Designing a minibinder against a bacterial DUF503 protein

The site on this bacterial DUF503 domain-containing protein posed a problem of covering a largely nonpolar surface with a polar rim. Its strands presented alanine, valine and isoleucine, while charged side chains lay around the border. A binder had to exclude water from the middle while providing partners for the polar groups it covered.

Target sequence: MVIGAATFELEITDGVTLKDKRQVVRSLLDRLRHQLRVAAAEVDDLNSRQFATIAVVTVSNKDAVVHRTLAYANTLVTSEPRVQVMDFRTEIL

Starting binder, 91 residues: MVEEFKKFLLSIIEKILEKYVSPPMRPKFKSVALDEAEKFVSIFKDLIEKYNLSEEEEEDLFIALASEFVVFLLAYASKLKKEDEKEKKNS

This is the structural model for those sequences.
């Protein structure tokens, strides 16, 4: 079993309130979970109106599948117009 | 399969401790992580016993729960990092 984890540090470019930020983040997490076989959650900056840190985790018997899933997760997150990716990190655990 | 799942979660704890948790915070992290692992193992066991899952369905459940467990640990490691930084300022 190979565990891949990706961490995205995001700036919310379109929100004014904490409620606005949370709607954007929830939408993004839902799309990640729905389109990919991943676990995803906001893991830091929970009370920030401007910033969010999300983690995306996938597990597979195949290293190539882990890498492709995390690459597609990055494409999905970077394609979201309401956020700017400030930092992206990956780890194989 | 239940025992295999438990062993896998325990190995995850050690990997995350090593990469994401500062040495002073490791005992607190490990205590919480072990308690949470027990809950995930219980969920896995209950679902396998309640439903007549195929081998493929058991593997899917294994992967899904392990992935959620890792997400929990990463979130908790981040929380402890913030608590550690705050304590250093107050010391």
């Amino acid at each position: 079993m190979v565990i891949g984890a990706a961490t995205f540090e995001l700036e919310i470019t379109d929100g004014v309130t904490l409620k606005d930020k949370r709607q954007v983040v929830r939408s993004l997490l839902d799309r990640l979970r729905h389109q990919l076989r991943v676990a995803a959650a906001e893991v830091d900056d929970l009370n920030s109106r401007q910033f969010a840190t999300i983690a995306v985790v996938t597990v597979s018997n195949k290293d190539a599948v882990v890498h492709r899933t995390l690459a597609y997760a990055n494409t999905l997150v970077t394609s979201e117009p309401r956020v700017q990716v400030m930092d992206f990190r990956t780890e194989i655990l | 399969m239940v025992e295999e799942f438990k062993k896998f979660l325990l190995s995850i704890i050690e990997k995350i401790l090593e990469k994401y948790v500062s040495p002073p915070m490791r005992p607190k992290f490990k205590s919480v992580a072990l308690d949470e692992a027990e809950k995930f193992v219980s969920i896995f066991k209950d679902l396998i016993e309640k439903y007549n899952l195929s081998e493929e369905e058991e593997e899917d459940l294994f992967i899904a729960l392990a992935s959620e467990f890792v997400v929990f640990l990463l979130a908790y490691a981040s929380k402890l990092k913030k608590e550690d930084e705050k304590e250093k300022k107050n010391s």

All structures and binding outcomes described here were computational predictions, with no affinity measurements behind them.

The starting binder used its first and third helices. Helix 1 ran from the target's Met1 and Ile3 to its C-terminal Leu93, while helix 3 crossed the strands from the target's Asn61, over Ala39 and Val57, to Asp44. Each candidate was compared with the reference, meaning the best design up to that point. All mutations were in the binder.

1. Y20H was predicted to be advantageous. On helix 1, Tyr20 had only grazed the target's Glu91 and Leu93, whereas His20 rested against Glu91 and formed a hydrogen bond with it. The shorter imidazole probably placed a donor where the carboxylate could use it. This candidate became the reference.

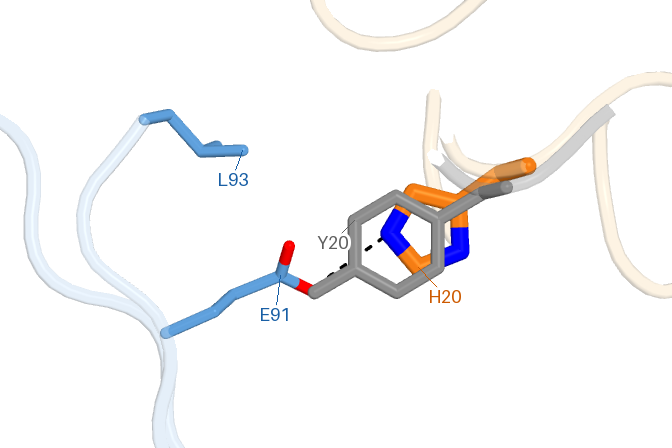
Y20H beside the target's Glu91 and Leu93, with the old side chain in gray, the new one in orange and target residues in blue. In every panel, a dashed line is a polar contact in that particular model; the text follows the consensus of the predictions, so the two can differ.

2. V71F was predicted to destabilize the complex severely. Val71, on helix 3, had sat against the target's Ala39, Ala40, Ala41 and Val57. With phenylalanine, no reliable binding arrangement emerged, so its contacts could not be interpreted. A plausible cause was that the ring needed more room than this close approach allowed. Val71 stayed.

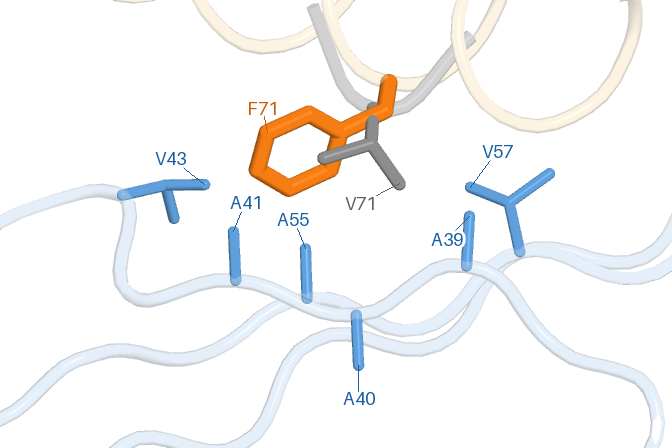
V71F with the target's Ala39, Ala40, Ala41, Val43, Ala55 and Val57.

3. The mutation F62Y was predicted to be harmless. Either ring at this helix 3 position lay against the target's Met1, and the added hydroxyl found no partner on the target. The shared aromatic surface apparently did the work, and the reference kept Phe62.

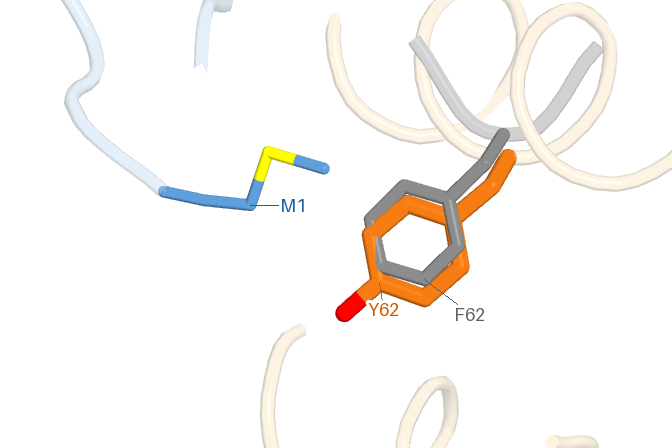
F62Y next to the target's Met1.

4. For V70L, the predicted effect was highly damaging. Val70 of helix 3 had contacted the target's Ile3 and Val57, but the leucine candidate could not be placed on the target with confidence. Leucine is also nonpolar, but it is longer and branches farther from the backbone, which suggested a problem of shape. The mutation was dropped.

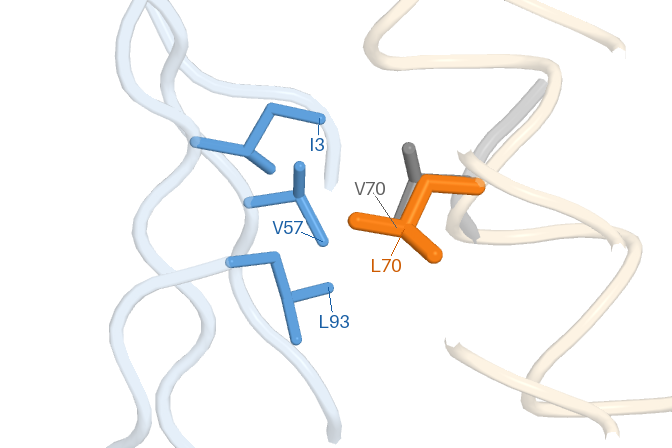
V70L among the target's Ile3, Val57 and Leu93.

5. K82R was predicted to stabilize the complex. Lys82, far along helix 3, already formed a salt bridge with the target's Asp44. Arg82 preserved it and also lay against that residue. Its broad guanidinium group may have offered the carboxylate better geometry than lysine's amine did. Arg82 joined His20 in the reference.

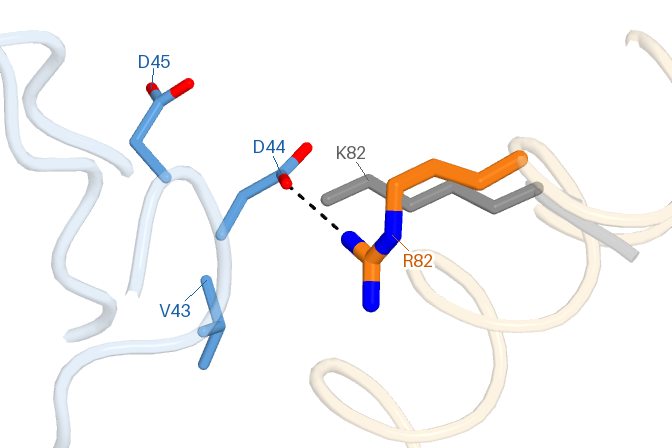
K82R near the target's Val43, Asp44 and Asp45.

6. S67D was predicted to be very harmful. Ser67, on helix 3, had made only glancing contact with the target's Ala39, Val57, Thr58 and Val59. Asp67 pressed against Ala39 and Val59 and hydrogen-bonded to the Val59 backbone, yet was rejected. The likely cost was stripping water from a negative charge held close to a nonpolar surface, which the new bond could not repay.

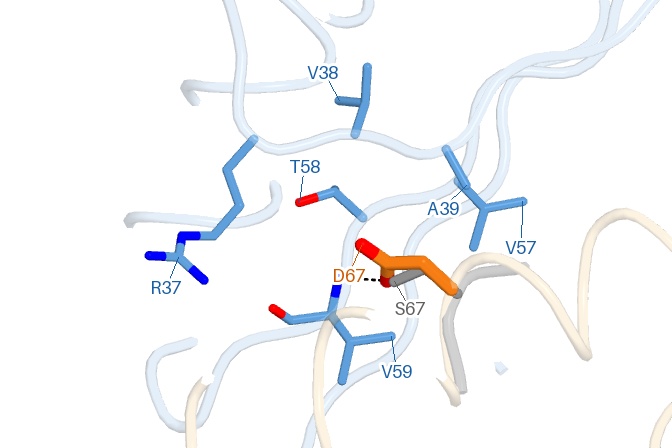
S67D facing the target's Arg37 to Ala39 and Val57 to Val59.

7. At the same position, S67R was predicted to be helpful. Arginine replaced serine's faint contacts with packing against the target's Arg37, Val38, Ala39 and Val57. Its long chain could presumably cover nonpolar surface while keeping its charge near water. It entered the reference, even though the binder's Phe8 lost contact with the target's Val59 and the binder's Ser78 lost its hydrogen bond to the target's Asp44.

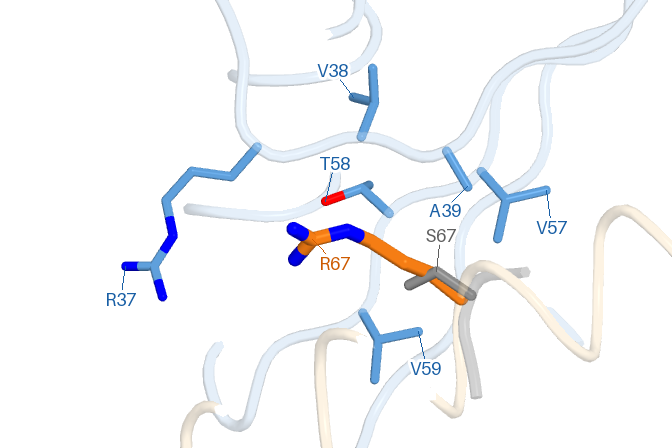
S67R with the target's Arg37, Val38, Ala39, Val57, Thr58 and Val59.

8. R67Q was predicted to be advantageous relative to that arginine. Gln67 gave up the target's Arg37 and Ala39, kept Val38 and Val57, and added Thr58 and Val59, including a hydrogen bond to the Val59 backbone. The binder's Phe8 also regained its Val59 contact. A neutral amide seemed to provide packing and a backbone bond without the cost of burying charge. Gln67 was carried forward.

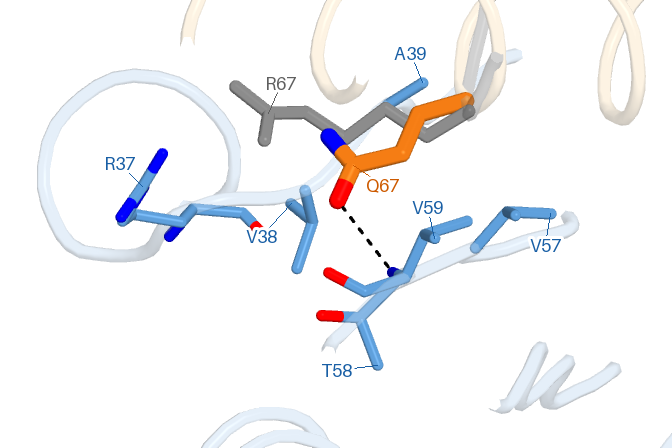
R67Q alongside the target's Arg37 to Ala39 and Val57 to Val59.

9. F8Y was predicted to destabilize the complex. Phe8 on helix 1 had touched the target's Met1, Ile3 and Val59. Tyr8 no longer reached Val59, and the binder's Ile16 lost contact with the target's Leu93. The hydroxyl may have fitted poorly in this nonpolar cluster and nudged the helix. Phe8 was retained.

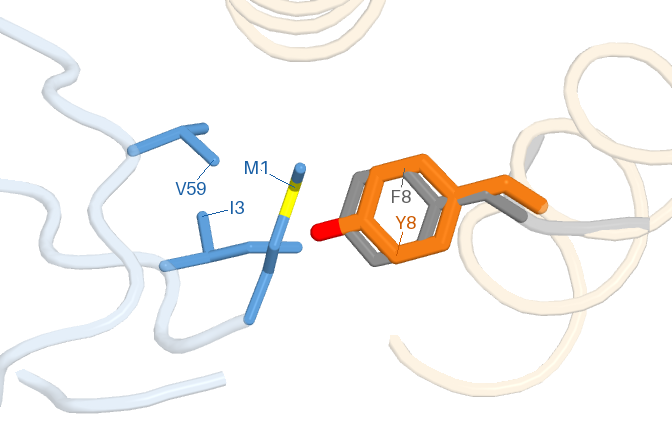
F8Y against the target's Met1, Ile3 and Val59.

10. The prediction for Q67M was a harmful one. Methionine kept glutamine's packing against the target's Val38, Val57, Thr58 and Val59 and added Arg37, but it could not make the hydrogen bond to the Val59 backbone. Broader coverage apparently did not compensate for that loss, so Gln67 remained.

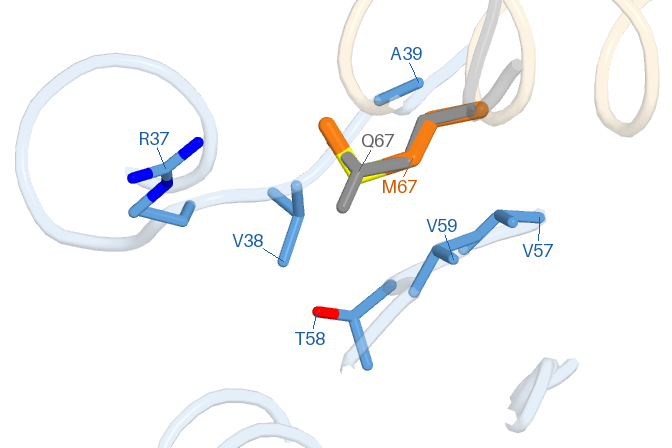
Q67M with the target's Arg37, Val38, Ala39, Val57, Thr58 and Val59.

11. E59D was predicted to be tolerated. Early in helix 3, Glu59 had hydrogen-bonded to the target's Asn61, while the shorter aspartate made no lasting target contact. That peripheral bond was probably worth little, since water can satisfy exposed polar groups about as well. The reference did not change.

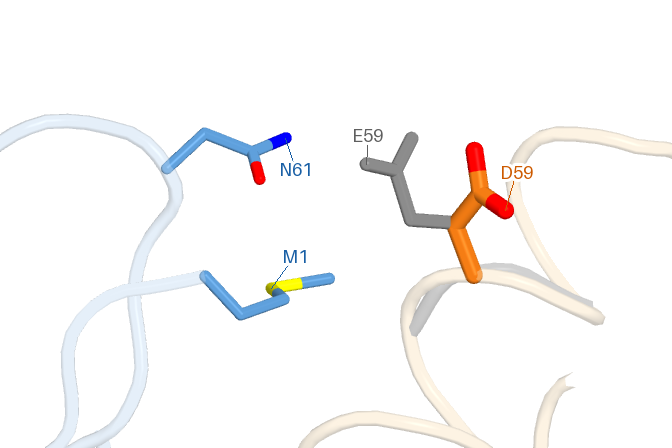
E59D near the target's Met1 and Asn61.

12. E68V was predicted to be strongly damaging. Glu68 on helix 3 had leaned on the target's Ala39, which valine scarcely reached. That small change did not explain so large an effect. Valine's lower preference for helices may have contributed, but the cause remained uncertain, and Glu68 was kept.

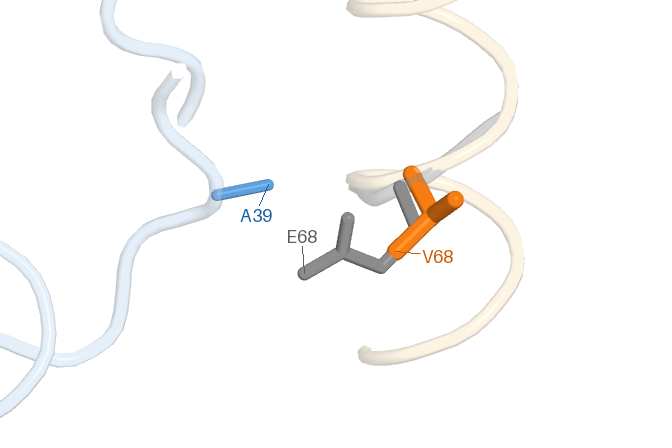
E68V beside the target's Ala39.

13. F8N was predicted to be harmful. Of phenylalanine's partners on the target, Met1, Ile3 and Val59, asparagine retained only Met1. The binder's Phe62 and Ile63 also lost Met1, and its Lys15 lost a hydrogen bond to the target's Leu93 backbone. Together with the tyrosine result, this suggested that a fully nonpolar ring supported the neighboring contacts. Phe8 stayed.

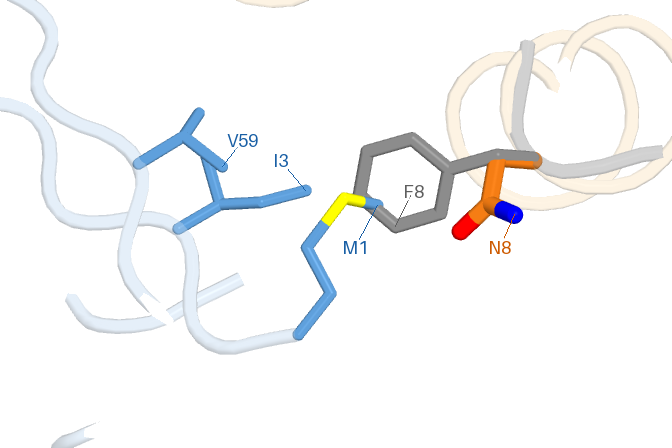
F8N with the target's Met1, Ile3 and Val59.

14. With S42K, the predicted stability of the complex was essentially unchanged. This position lay on helix 2, and neither serine nor lysine made sustained contact with the target. The added charge thus had no evident partner there, and the mutation was not adopted.

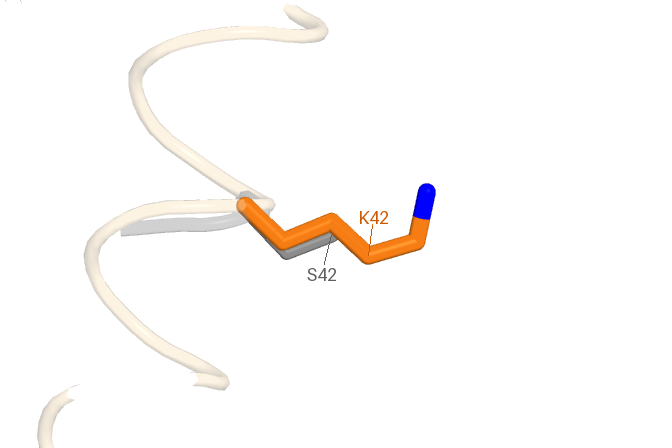
S42K, with no target residue close enough to be drawn.

15. S78M was predicted to be tolerated. In the reference, Ser78 of helix 3 hydrogen-bonded to the backbone of the target's Val43. Methionine instead packed against the target's Val43 and Thr53, while the binder's Val71 lost contact with the target's Ala40. The gains and losses appeared to cancel, leaving Ser78 in place.

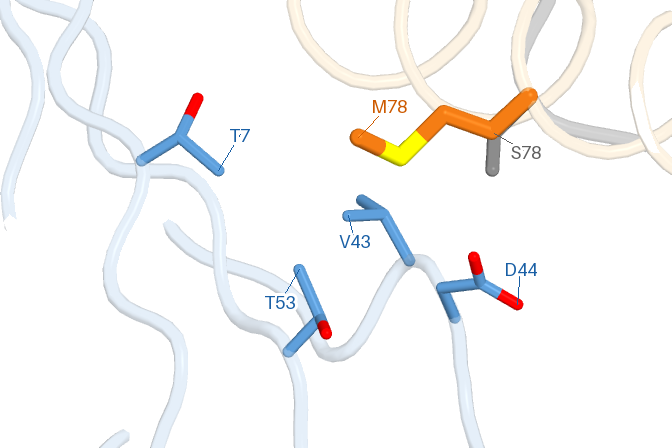
S78M among the target's Thr7, Val43, Asp44 and Thr53.

16. V71M was predicted to destabilize the complex greatly. Met71 kept all of valine's partners and extended to the target's Ala55 and Val56. However, the binder's Glu68 lost the target's Ala39, and its Ser78 lost the bond to the target's Val43 backbone. As with phenylalanine, extra bulk probably kept helix 3 from seating properly, so the reference kept Val71.

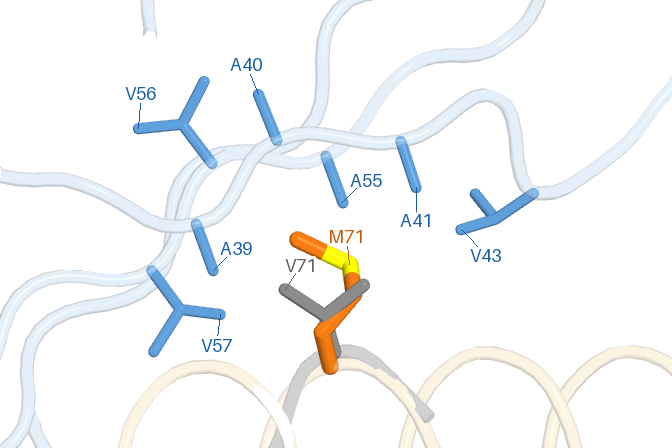
V71M over the target's Ala39 to Ala41, Val43 and Ala55 to Val57.

17. For I63W, the predicted outcome was severely harmful. Tryptophan, like isoleucine, contacted the target's Met1 and Val59 from helix 3. Yet the binder's Phe8 lost both of those partners, and its Lys15 lost the hydrogen bond to the target's Leu93 backbone. The large indole seemed to crowd helix 1 out of position, and it was rejected.

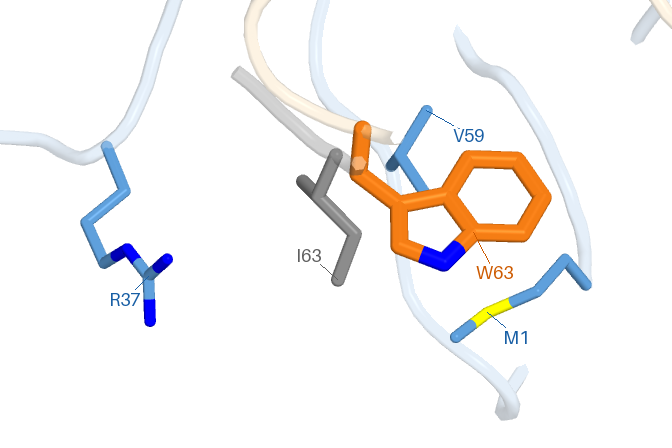
I63W near the target's Met1, Arg37 and Val59.

18. A75R was predicted to be harmless. On helix 3, arginine preserved alanine's contact with the target's Val43 and added a hydrogen bond to the target's Glu42 backbone. Meanwhile, the binder's Val71 lost the target's Ala40, and its Arg82 lost a bond to the target's Val43 backbone. The exchange looked roughly even, and Ala75 remained.

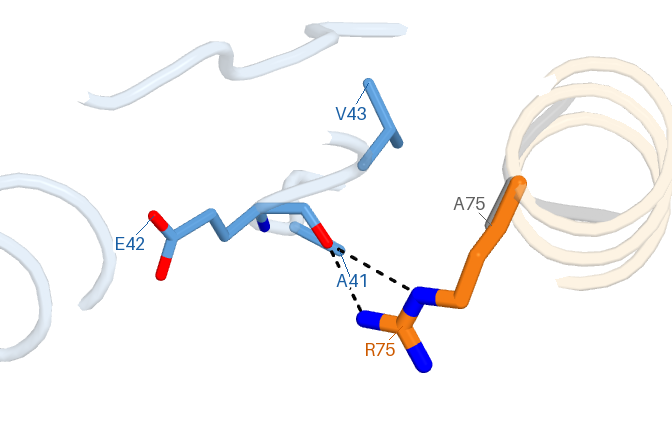
A75R beside the target's Ala41, Glu42 and Val43.

The best design overall was candidate 8, which carried Y20H+S67Q+K82R relative to the start. It was predicted to form a far more favorable complex than the starting binder, and its interface was modelled with confidence.

Final binder: MVEEFKKFLLSIIEKILEKHVSPPMRPKFKSVALDEAEKFVSIFKDLIEKYNLSEEEEEDLFIALAQEFVVFLLAYASKLKREDEKEKKNS

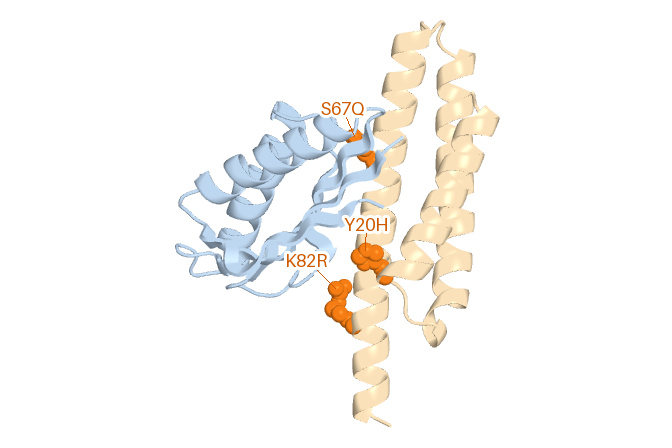
The whole final complex, with the target in pale blue, the binder in pale orange and the side chains that differ from the start as orange spheres.

For this target, the predictions favored a closely fitted nonpolar core. The binder's Val70 and Val71 supplied compact side chains over the target's Ile3, Val57 and Ala39 to Ala41, while the binder's Phe8 and Ile63 covered the target's Met1 and Val59. The binder's Glu68 was also worth preserving, although the reason was unclear.

Around that core, the predictions favored well-placed polar groups on the binder: a neutral amide at position 67 for the target's Val59 backbone, histidine at 20 for the target's Glu91, and arginine at 82 for the target's Asp44. Binder positions 42, 59, 62, 75 and 78 accepted the substitutions tried without gain. The changes to avoid were greater bulk at 63, 70 or 71, polar groups at 8, valine at 68, and aspartate or methionine at 67. An added contact was not enough to improve predicted binding when it appeared to bury a charge or displace its neighbors.